# Fitting a minibinder to cystatin B2

A tryptophan sits on a loop of cystatin B2 from Calyptratae flies, offering a broad, flat ring for a binder to rest against. Nearby lie a short hydrophobic stretch and a segment rich in proline and arginine. Our binder is a helical miniprotein of 83 residues. Every structure here is a model, and every statement about binding comes from a prediction rather than a measurement.

Target: MTEEIQQRRPIRPGGRTPITDLTDVEVTLNKSLLKLAAGEGPTFKIANIHSATKQIVCGSRTEINADLTNGVGETKEYRVIIWSQPWLPDGIQVTFQCEGEPEIVRKHSP

Starting binder: SNYSPEEEADLKEAGFTPKNMAIALRAMRKAAKRKRVSKRTLRDFEELLENGRIPLDYYPKNPYLQEFVSESERLIKIMRKKV

The predicted pose of the binder on its target:
């Protein structure tokens, strides 16, 4: 007798779950930072990643709380949102949010 | 409209609007017509299919989600032959 076991996360559409492996988050964020620095900017380096969540969306969406160091050596805490739709030509959208600053939204190729 | 405001808001927040699903399906159809499909492209579309099954399980009578999942399954099967 064969039992079918379906293991799926019980996630409402748009629901968020914590990401426990921040190494993969760092790789993903660094890829986007390098592409933006080579393009229109901003120019940031990762000083630290505090936490991240993933949303189940059309594509993928990762929200990251991180300390980022800008081009003049200032380090500030950002909420970074990466929404990946890799079938689109500029399908990676990156949003940078920092208290007291205007939101920055950029797109780059996958 | 047959959809509650809550259903419409949930799907919009997750990006599973009819427009976005149509755009994604067009991209899958384009990939399925190529002679070769990269492993990365196939993996990305397989993840999209799995992500689409979640809202369909939650709202199983939504005709746009039904079509999206059914058509994605068909197209991914074609693409797997071309990796």
């Amino acid at each position: 007798m064969t039992e079918e076991i379906q293991q799926r996360r019980p996630i409402r559409p748009g629901g968020r779950t914590p990401i426990t492996d921040l190494t993969d988050v760092e790789v993903t964020l660094n890829k986007s930072l390098l592409k933006l620095a080579a393009g229109e900017g901003p120019t940031f380096k990762i000083a630290n990643i505090h936490s991240a969540t993933k949303q189940i969306v059309c594509g993928s969406r990762t929200e990251i709380n991180a300390d980022l160091t800008n081009g003049v050596g200032e380090t500030k805490e950002y909420r970074v949102i990466i929404w990946s739709q890799p079938w689109l030509p500029d399908g990676i959208q990156v949003t940078f949010q920092c208290e007291g600053e205007p939101e920055i939204v950029r797109k780059h190729s996958p | 409209s047959n959809y509650s405001p809550e259903e419409e808001a949930d799907l919009k927040e997750a990006g599973f609007t009819p427009k976005n699903m149509a755009i994604a399906l067009r991209a899958m159809r384009k990939a399925a017509k190529r002679k070769r499909v990269s492993k990365r492209t196939l993996r990305d579309f397989e993840e999209l299919l799995e992500n689409g099954r979640i809202p369909l399980d939650y709202y199983p009578k939504n005709p746009y989600l039904q079509e999206f999942v059914s058509e994605s399954e068909r197209l991914i099967k074609i693409m797997r032959k071309k990796v």

At the start, the binder's first helix sets E6 and D10 against the target's R12, and E13 against its R61. In the following loop, F16 lies on the target's V57 and C58. The second and third helices flank the tryptophan, W87, and the third continues past the target's I56 and P13. Swaps always refer to the binder, and each variant is built on and compared with the best design so far.

## A27->Y and E47->K

Computed binding goes up with this pair. In the second helix, A27 touched only the target's W87, while tyrosine also reaches L88. In the third helix, K47 gives up the glutamate's salt bridge to the target's K54 and finds no lasting partner. Wider coverage of the hydrophobic loop is a plausible source of the gain, though the swaps aren't tested separately. Both are kept.

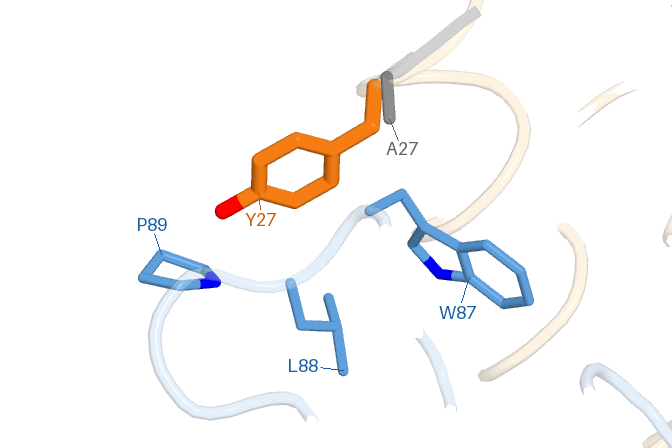
A27->Y beside the target's W87, L88 and P89, with the old side chain in gray, the new one in orange and target residues in blue. The close-ups each come from a single predicted structure, whose polar contacts are dashed; the discussion ignores those that don't recur across predictions.

## F16->L and I54->W

Together, these send computed binding sharply down. F16 covered the target's V57 and C58, and I54, in the third helix, met its I11 and I56. The model can no longer place the binder reliably, so there are no new contacts to read. Losing a ring at 16 or adding bulk at 54 could each be responsible.

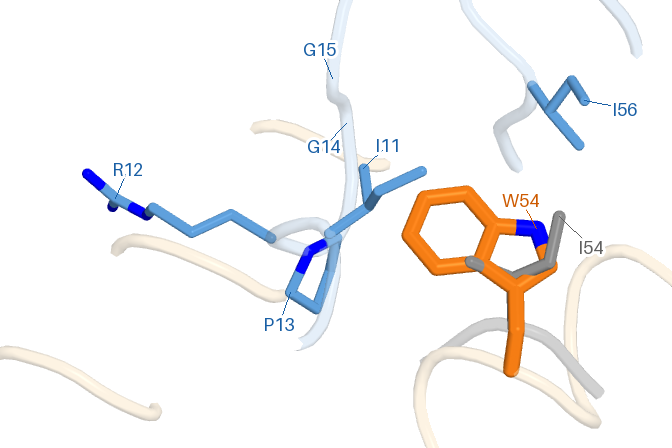
I54->W near target residues I11 through G15 and I56.

## D10->A and L48->I

The result is a steep fall in computed binding. D10 formed a salt bridge with the target's R12, and L48, in the third helix, touched C58 and W87. Alanine removes the charge, and isoleucine branches closer to the helix backbone. With no trustworthy model of the complex, we can't tell which matters.

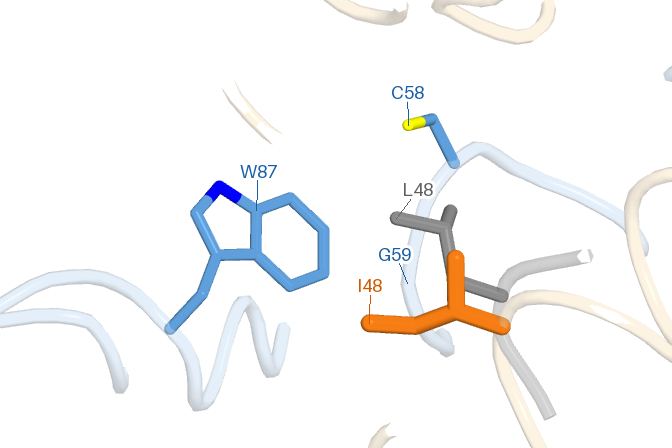
L48->I with the target's C58, G59 and W87.

## L48->A

Computed binding drops a long way. Alanine still touches the target's W87 but can't reach C58, and a new contact between the binder's Y58 and the target's I11 doesn't compensate. With its present neighbors, the leucine appears to fill useful space.

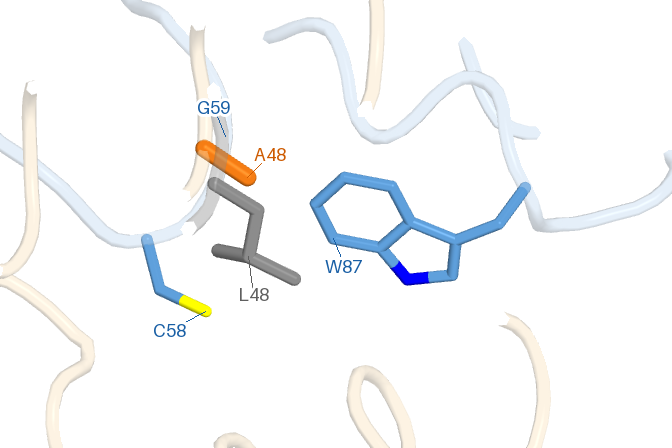
L48->A alongside the target's C58, G59 and W87.

## N51->P

This swap takes computed binding far down. N51, in the third helix, lay against the target's I56 and hydrogen-bonded to the backbone of V57 and G59. Proline can't donate such bonds and can bend a helix. Either might hurt here, but the binder's placement is too uncertain to say.

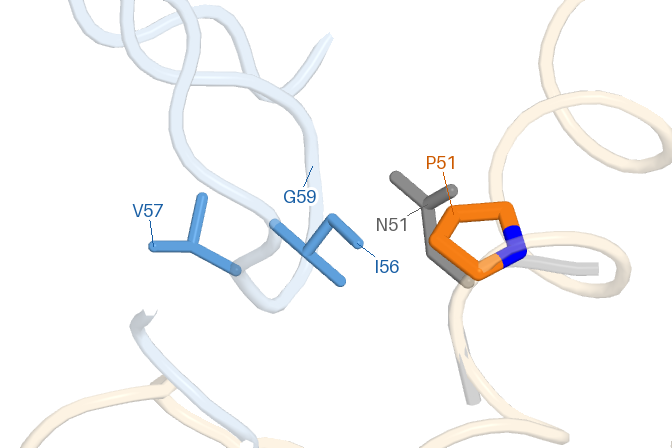
N51->P near the target's I56, V57 and G59.

## N51->P and P55->Y

With both swaps, computed binding goes up. P51 trades the asparagine's hydrogen bonds for nonpolar contact with the target's I56 and V57. A turn further along, P55 touched only P13, whereas Y55 lies against P13 and I56 and hydrogen-bonds to the I56 backbone. The binder's Y58 also picks up the target's I11.

Since N51->P alone did so poorly, the tyrosine makes the difference, perhaps by supplying a new anchor to the target's backbone. Whether the proline itself helps is unknown. Both swaps carry forward.

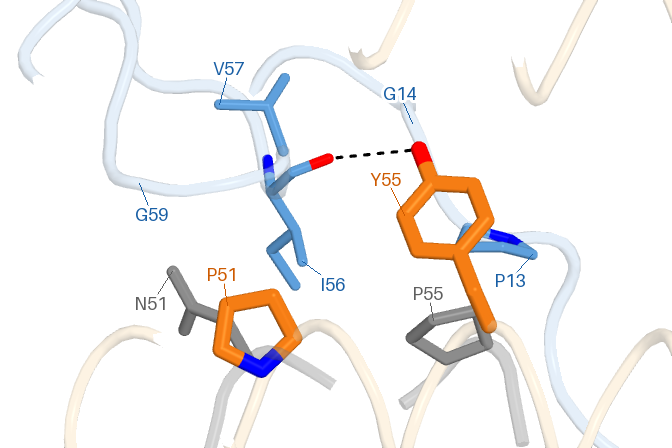
N51->P and P55->Y among the target's P13, G14, I56, V57 and G59.

## F16->Y

One added hydroxyl brings computed binding down sharply. The phenylalanine rested on the target's V57 and C58, and with tyrosine no dependable arrangement emerges. A snug, nonpolar spot may leave the hydroxyl without room or a partner.

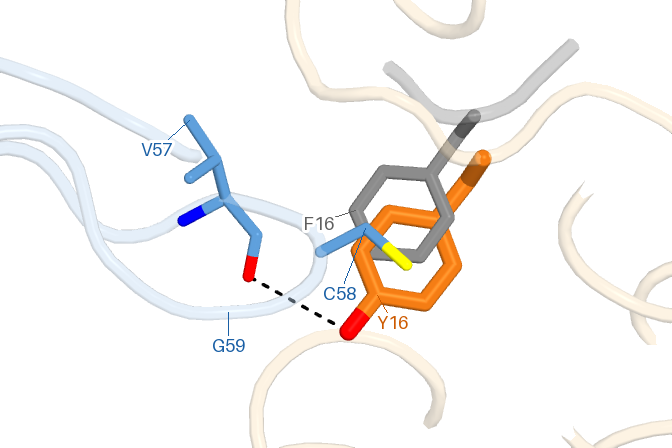
F16->Y next to the target's V57, C58 and G59.

## F16->Y and Y55->E

Here too, computed binding falls heavily, and the model can't settle on a complex. Glutamate puts a charge where the Y55 ring lay on the target's P13 and I56, which looks like a poor match. But F16->Y causes a large drop by itself, so this says little about the glutamate.

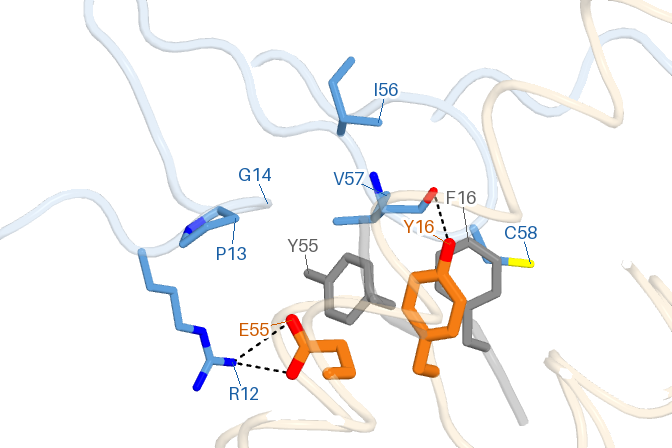
Y55->E and F16->Y with the target's R12, P13, G14, I56, V57 and C58.

## Y27->A and Y58->F

Computed binding goes down. In the best design so far, Y27 spans the target's W87, L88 and P89, while alanine only grazes W87. In the third helix, F58 keeps the tyrosine's contacts with P10, I11 and P13 but loses R12, and the binder's D57 slips off P10. Both patches thin out, so either could explain the loss.

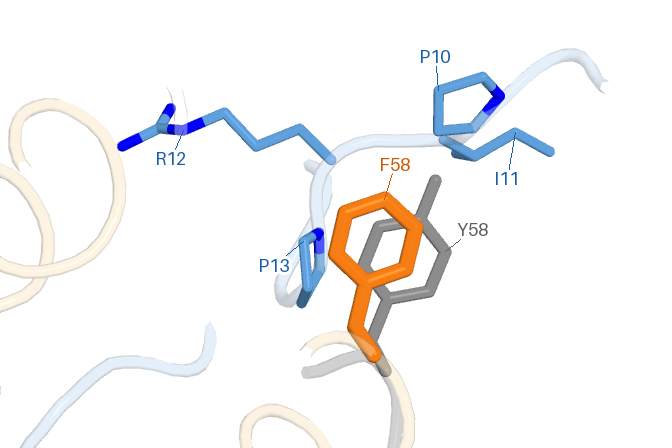
Y58->F against the target's P10, I11, R12 and P13.

## Y55->L

Leucine at 55 lowers computed binding greatly. It still touches the target's P13, but loses both the contact and the hydrogen bond with I56. The binder shifts: E6 and D10 lose their salt bridges to the target's R12, E13 forms one instead, and D10 and A14 meet I11 and P13 respectively. A hydrophobic side chain alone doesn't seem enough to hold the binder in register.

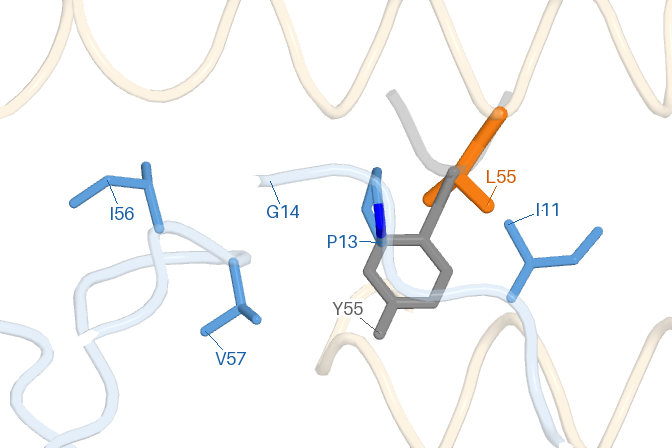
Y55->L near the target's I11, P13, G14, I56 and V57.

## E13->A and Y27->M

This pair moves computed binding down. A13 keeps the backbone hydrogen bond to the target's R61, but the glutamate's salt bridge to R61 and hydrogen bond to Q55 are gone. M27 reaches W87 without the tyrosine's hold on L88 and P89. The cost may be polar, nonpolar or both.

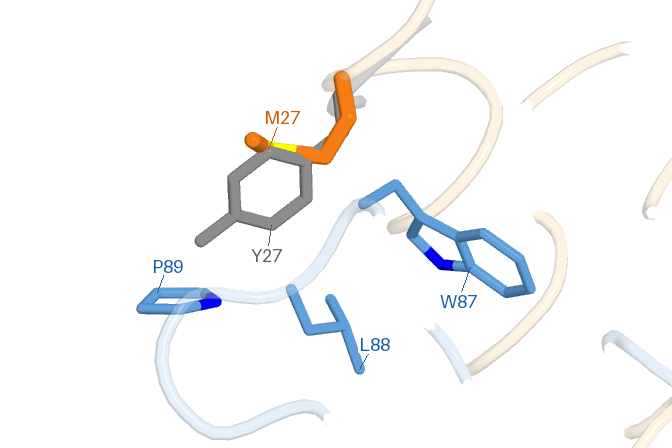
Y27->M beside the target's W87, L88 and P89.

## E13->N and Y55->R

Computed binding ends up far lower. Like alanine, N13 retains only the backbone bond to the target's R61. R55 touches P13 and still hydrogen-bonds to the I56 backbone, but lacks the ring's nonpolar contact with I56. The binder's E6 also leaves R12, and N20 loses its hydrogen bond to the target's Q85. Keeping the bond at 55 doesn't protect this design, though N13 may share the blame.

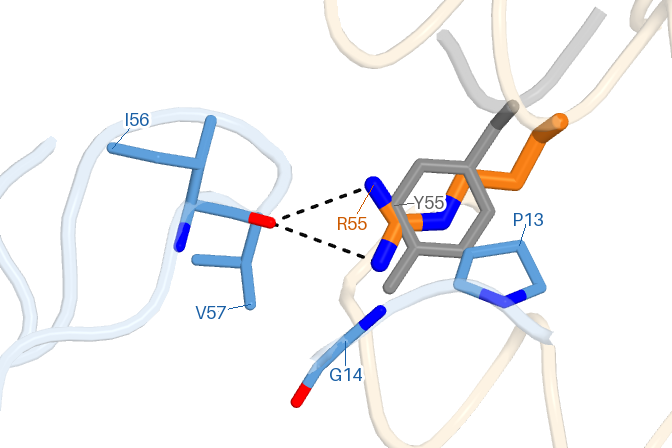
Y55->R with the target's P13, G14, I56 and V57.

## L48->A, now with P51 and Y55

This time computed binding goes up. As before, alanine keeps the target's W87 and gives up C58. Now, however, the binder's K47 settles against the target's G59 with a backbone-to-backbone hydrogen bond, and Y55 gains a bond to the G14 backbone.

This swap was very costly alongside N51 and P55. With their replacements present, the smaller side chain probably lets the third helix sit closer. A48 is kept.

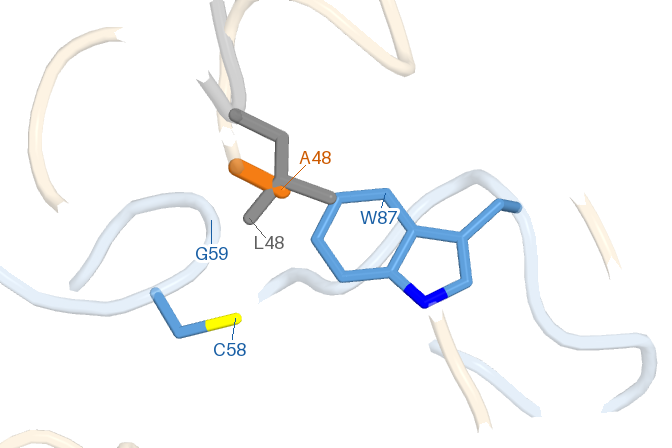
L48->A close to the target's C58, G59 and W87.

## E6->T

Computed binding holds about level. E6 lay against the target's R12 and formed a salt bridge, while threonine scarcely reaches it. That bridge seems dispensable, perhaps because D10 also pairs with R12. With no clear gain, E6 stays.

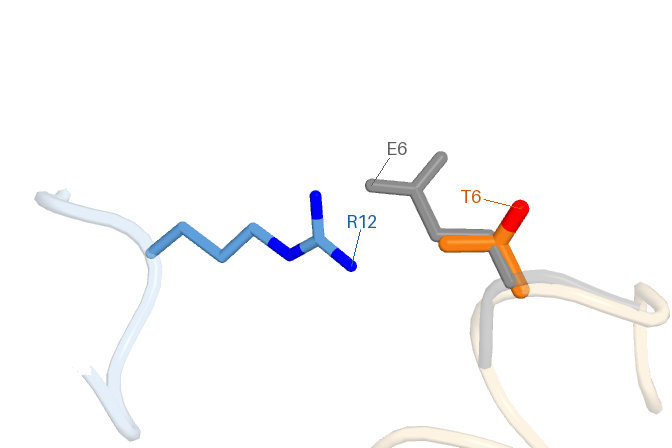
E6->T near the target's R12.

## F16->I

A large drop in computed binding follows. Isoleucine loses the target's V57 and only brushes C58. The binder's E13 also loses its salt bridge and backbone bond to R61, and A24 leaves W87. The phenyl ring may therefore help position its neighbors, a job that a shorter, branched side chain does poorly.

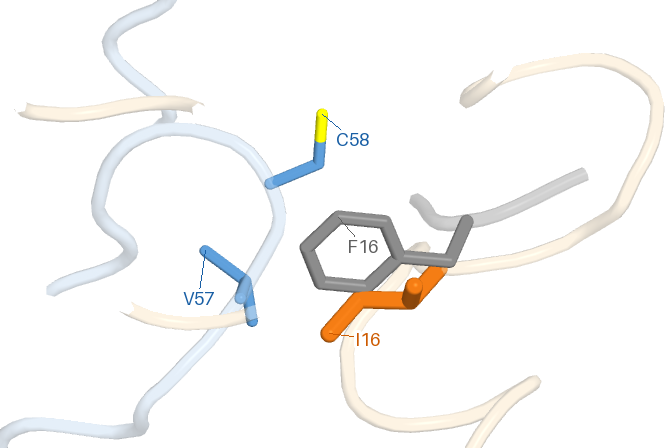
F16->I by the target's V57 and C58.

## E13->D and Y27->W

These leave computed binding essentially unchanged. D13 keeps the bonds to the target's Q55 and R61, though not the salt bridge that E13 now makes with R16. W27 covers W87 and P89 but misses L88. Preserving an acid and an aromatic ring appears sufficient, unless opposite effects cancel. Neither swap is adopted.

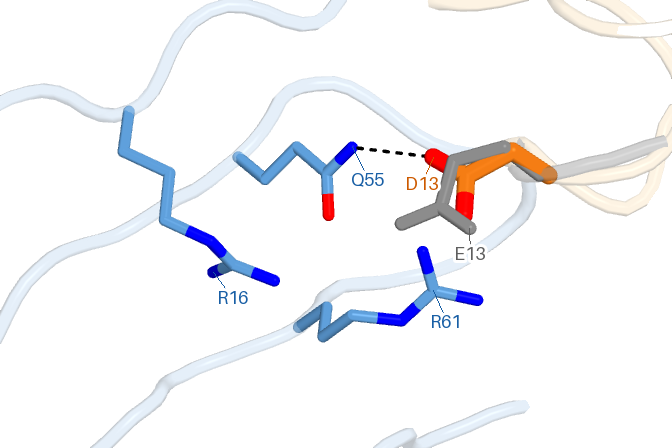
E13->D with the target's R16, Q55 and R61.

## D10->N and Y27->R

Computed binding goes down with these two. N10 still touches the target's R12, but a hydrogen bond replaces the salt bridge, and the binder's E6 loses some contact with that arginine. R27 lies on W87 and bonds to its backbone, leaving L88 and P89 uncovered. Either the lost charge pairing or the lost ring could account for the decline.

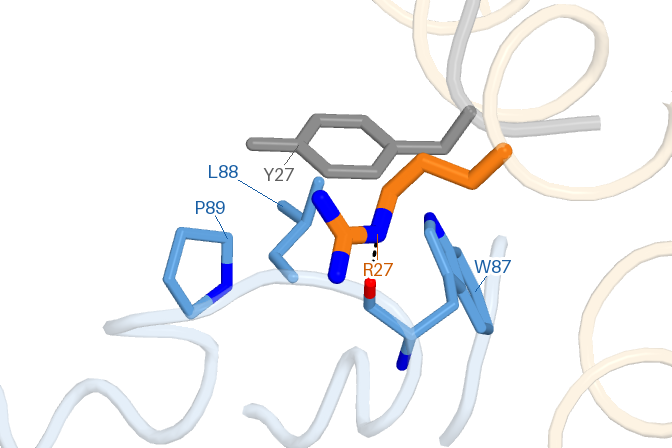
Y27->R beside the target's W87, L88 and P89.

## What this target wants

The best design overall carries A27->Y, E47->K, L48->A, N51->P and P55->Y. Its computed binding is far above that of the starting binder, and its interface is modelled with confidence.

Final binder: SNYSPEEEADLKEAGFTPKNMAIALRYMRKAAKRKRVSKRTLRDFEKALEPGRIYLDYYPKNPYLQEFVSESERLIKIMRKKV

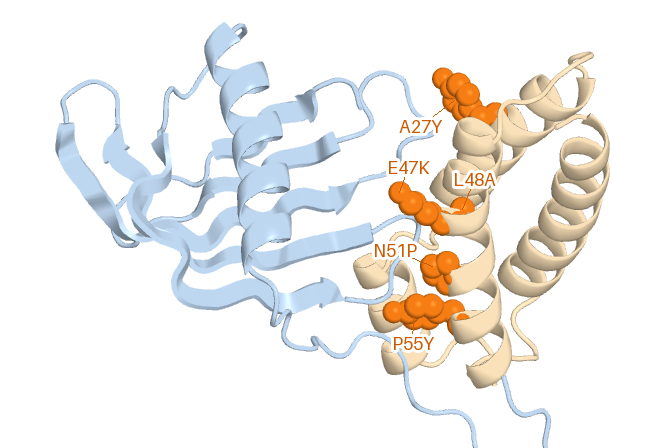
The final complex, with the target in pale blue, the binder in pale orange and the side chains that differ from the start as orange spheres.

The predictions favor aromatic rings on the target's nonpolar patches. Keep phenylalanine at binder position 16 against V57 and C58, where tyrosine and isoleucine each cost heavily. At 55, tyrosine both covers P13 and I56 and bonds to the target's backbone, and designs with leucine, arginine or glutamate there fare much worse. At 27, tyrosine or possibly tryptophan suits the W87 loop, although this position only ever changed alongside another. The same caveat applies to keeping I54 and Y58.

Acids at binder positions 10 and 13 appear to suit the target's R12 and R61. Every variant that neutralizes one has lower computed binding, though each includes a second swap. The acid at 6 looks optional.

Finally, treat binder positions 48, 51 and 55 as a group. The predictions favor A48 and P51 together with Y55, but avoid introducing either alone while 55 is still proline.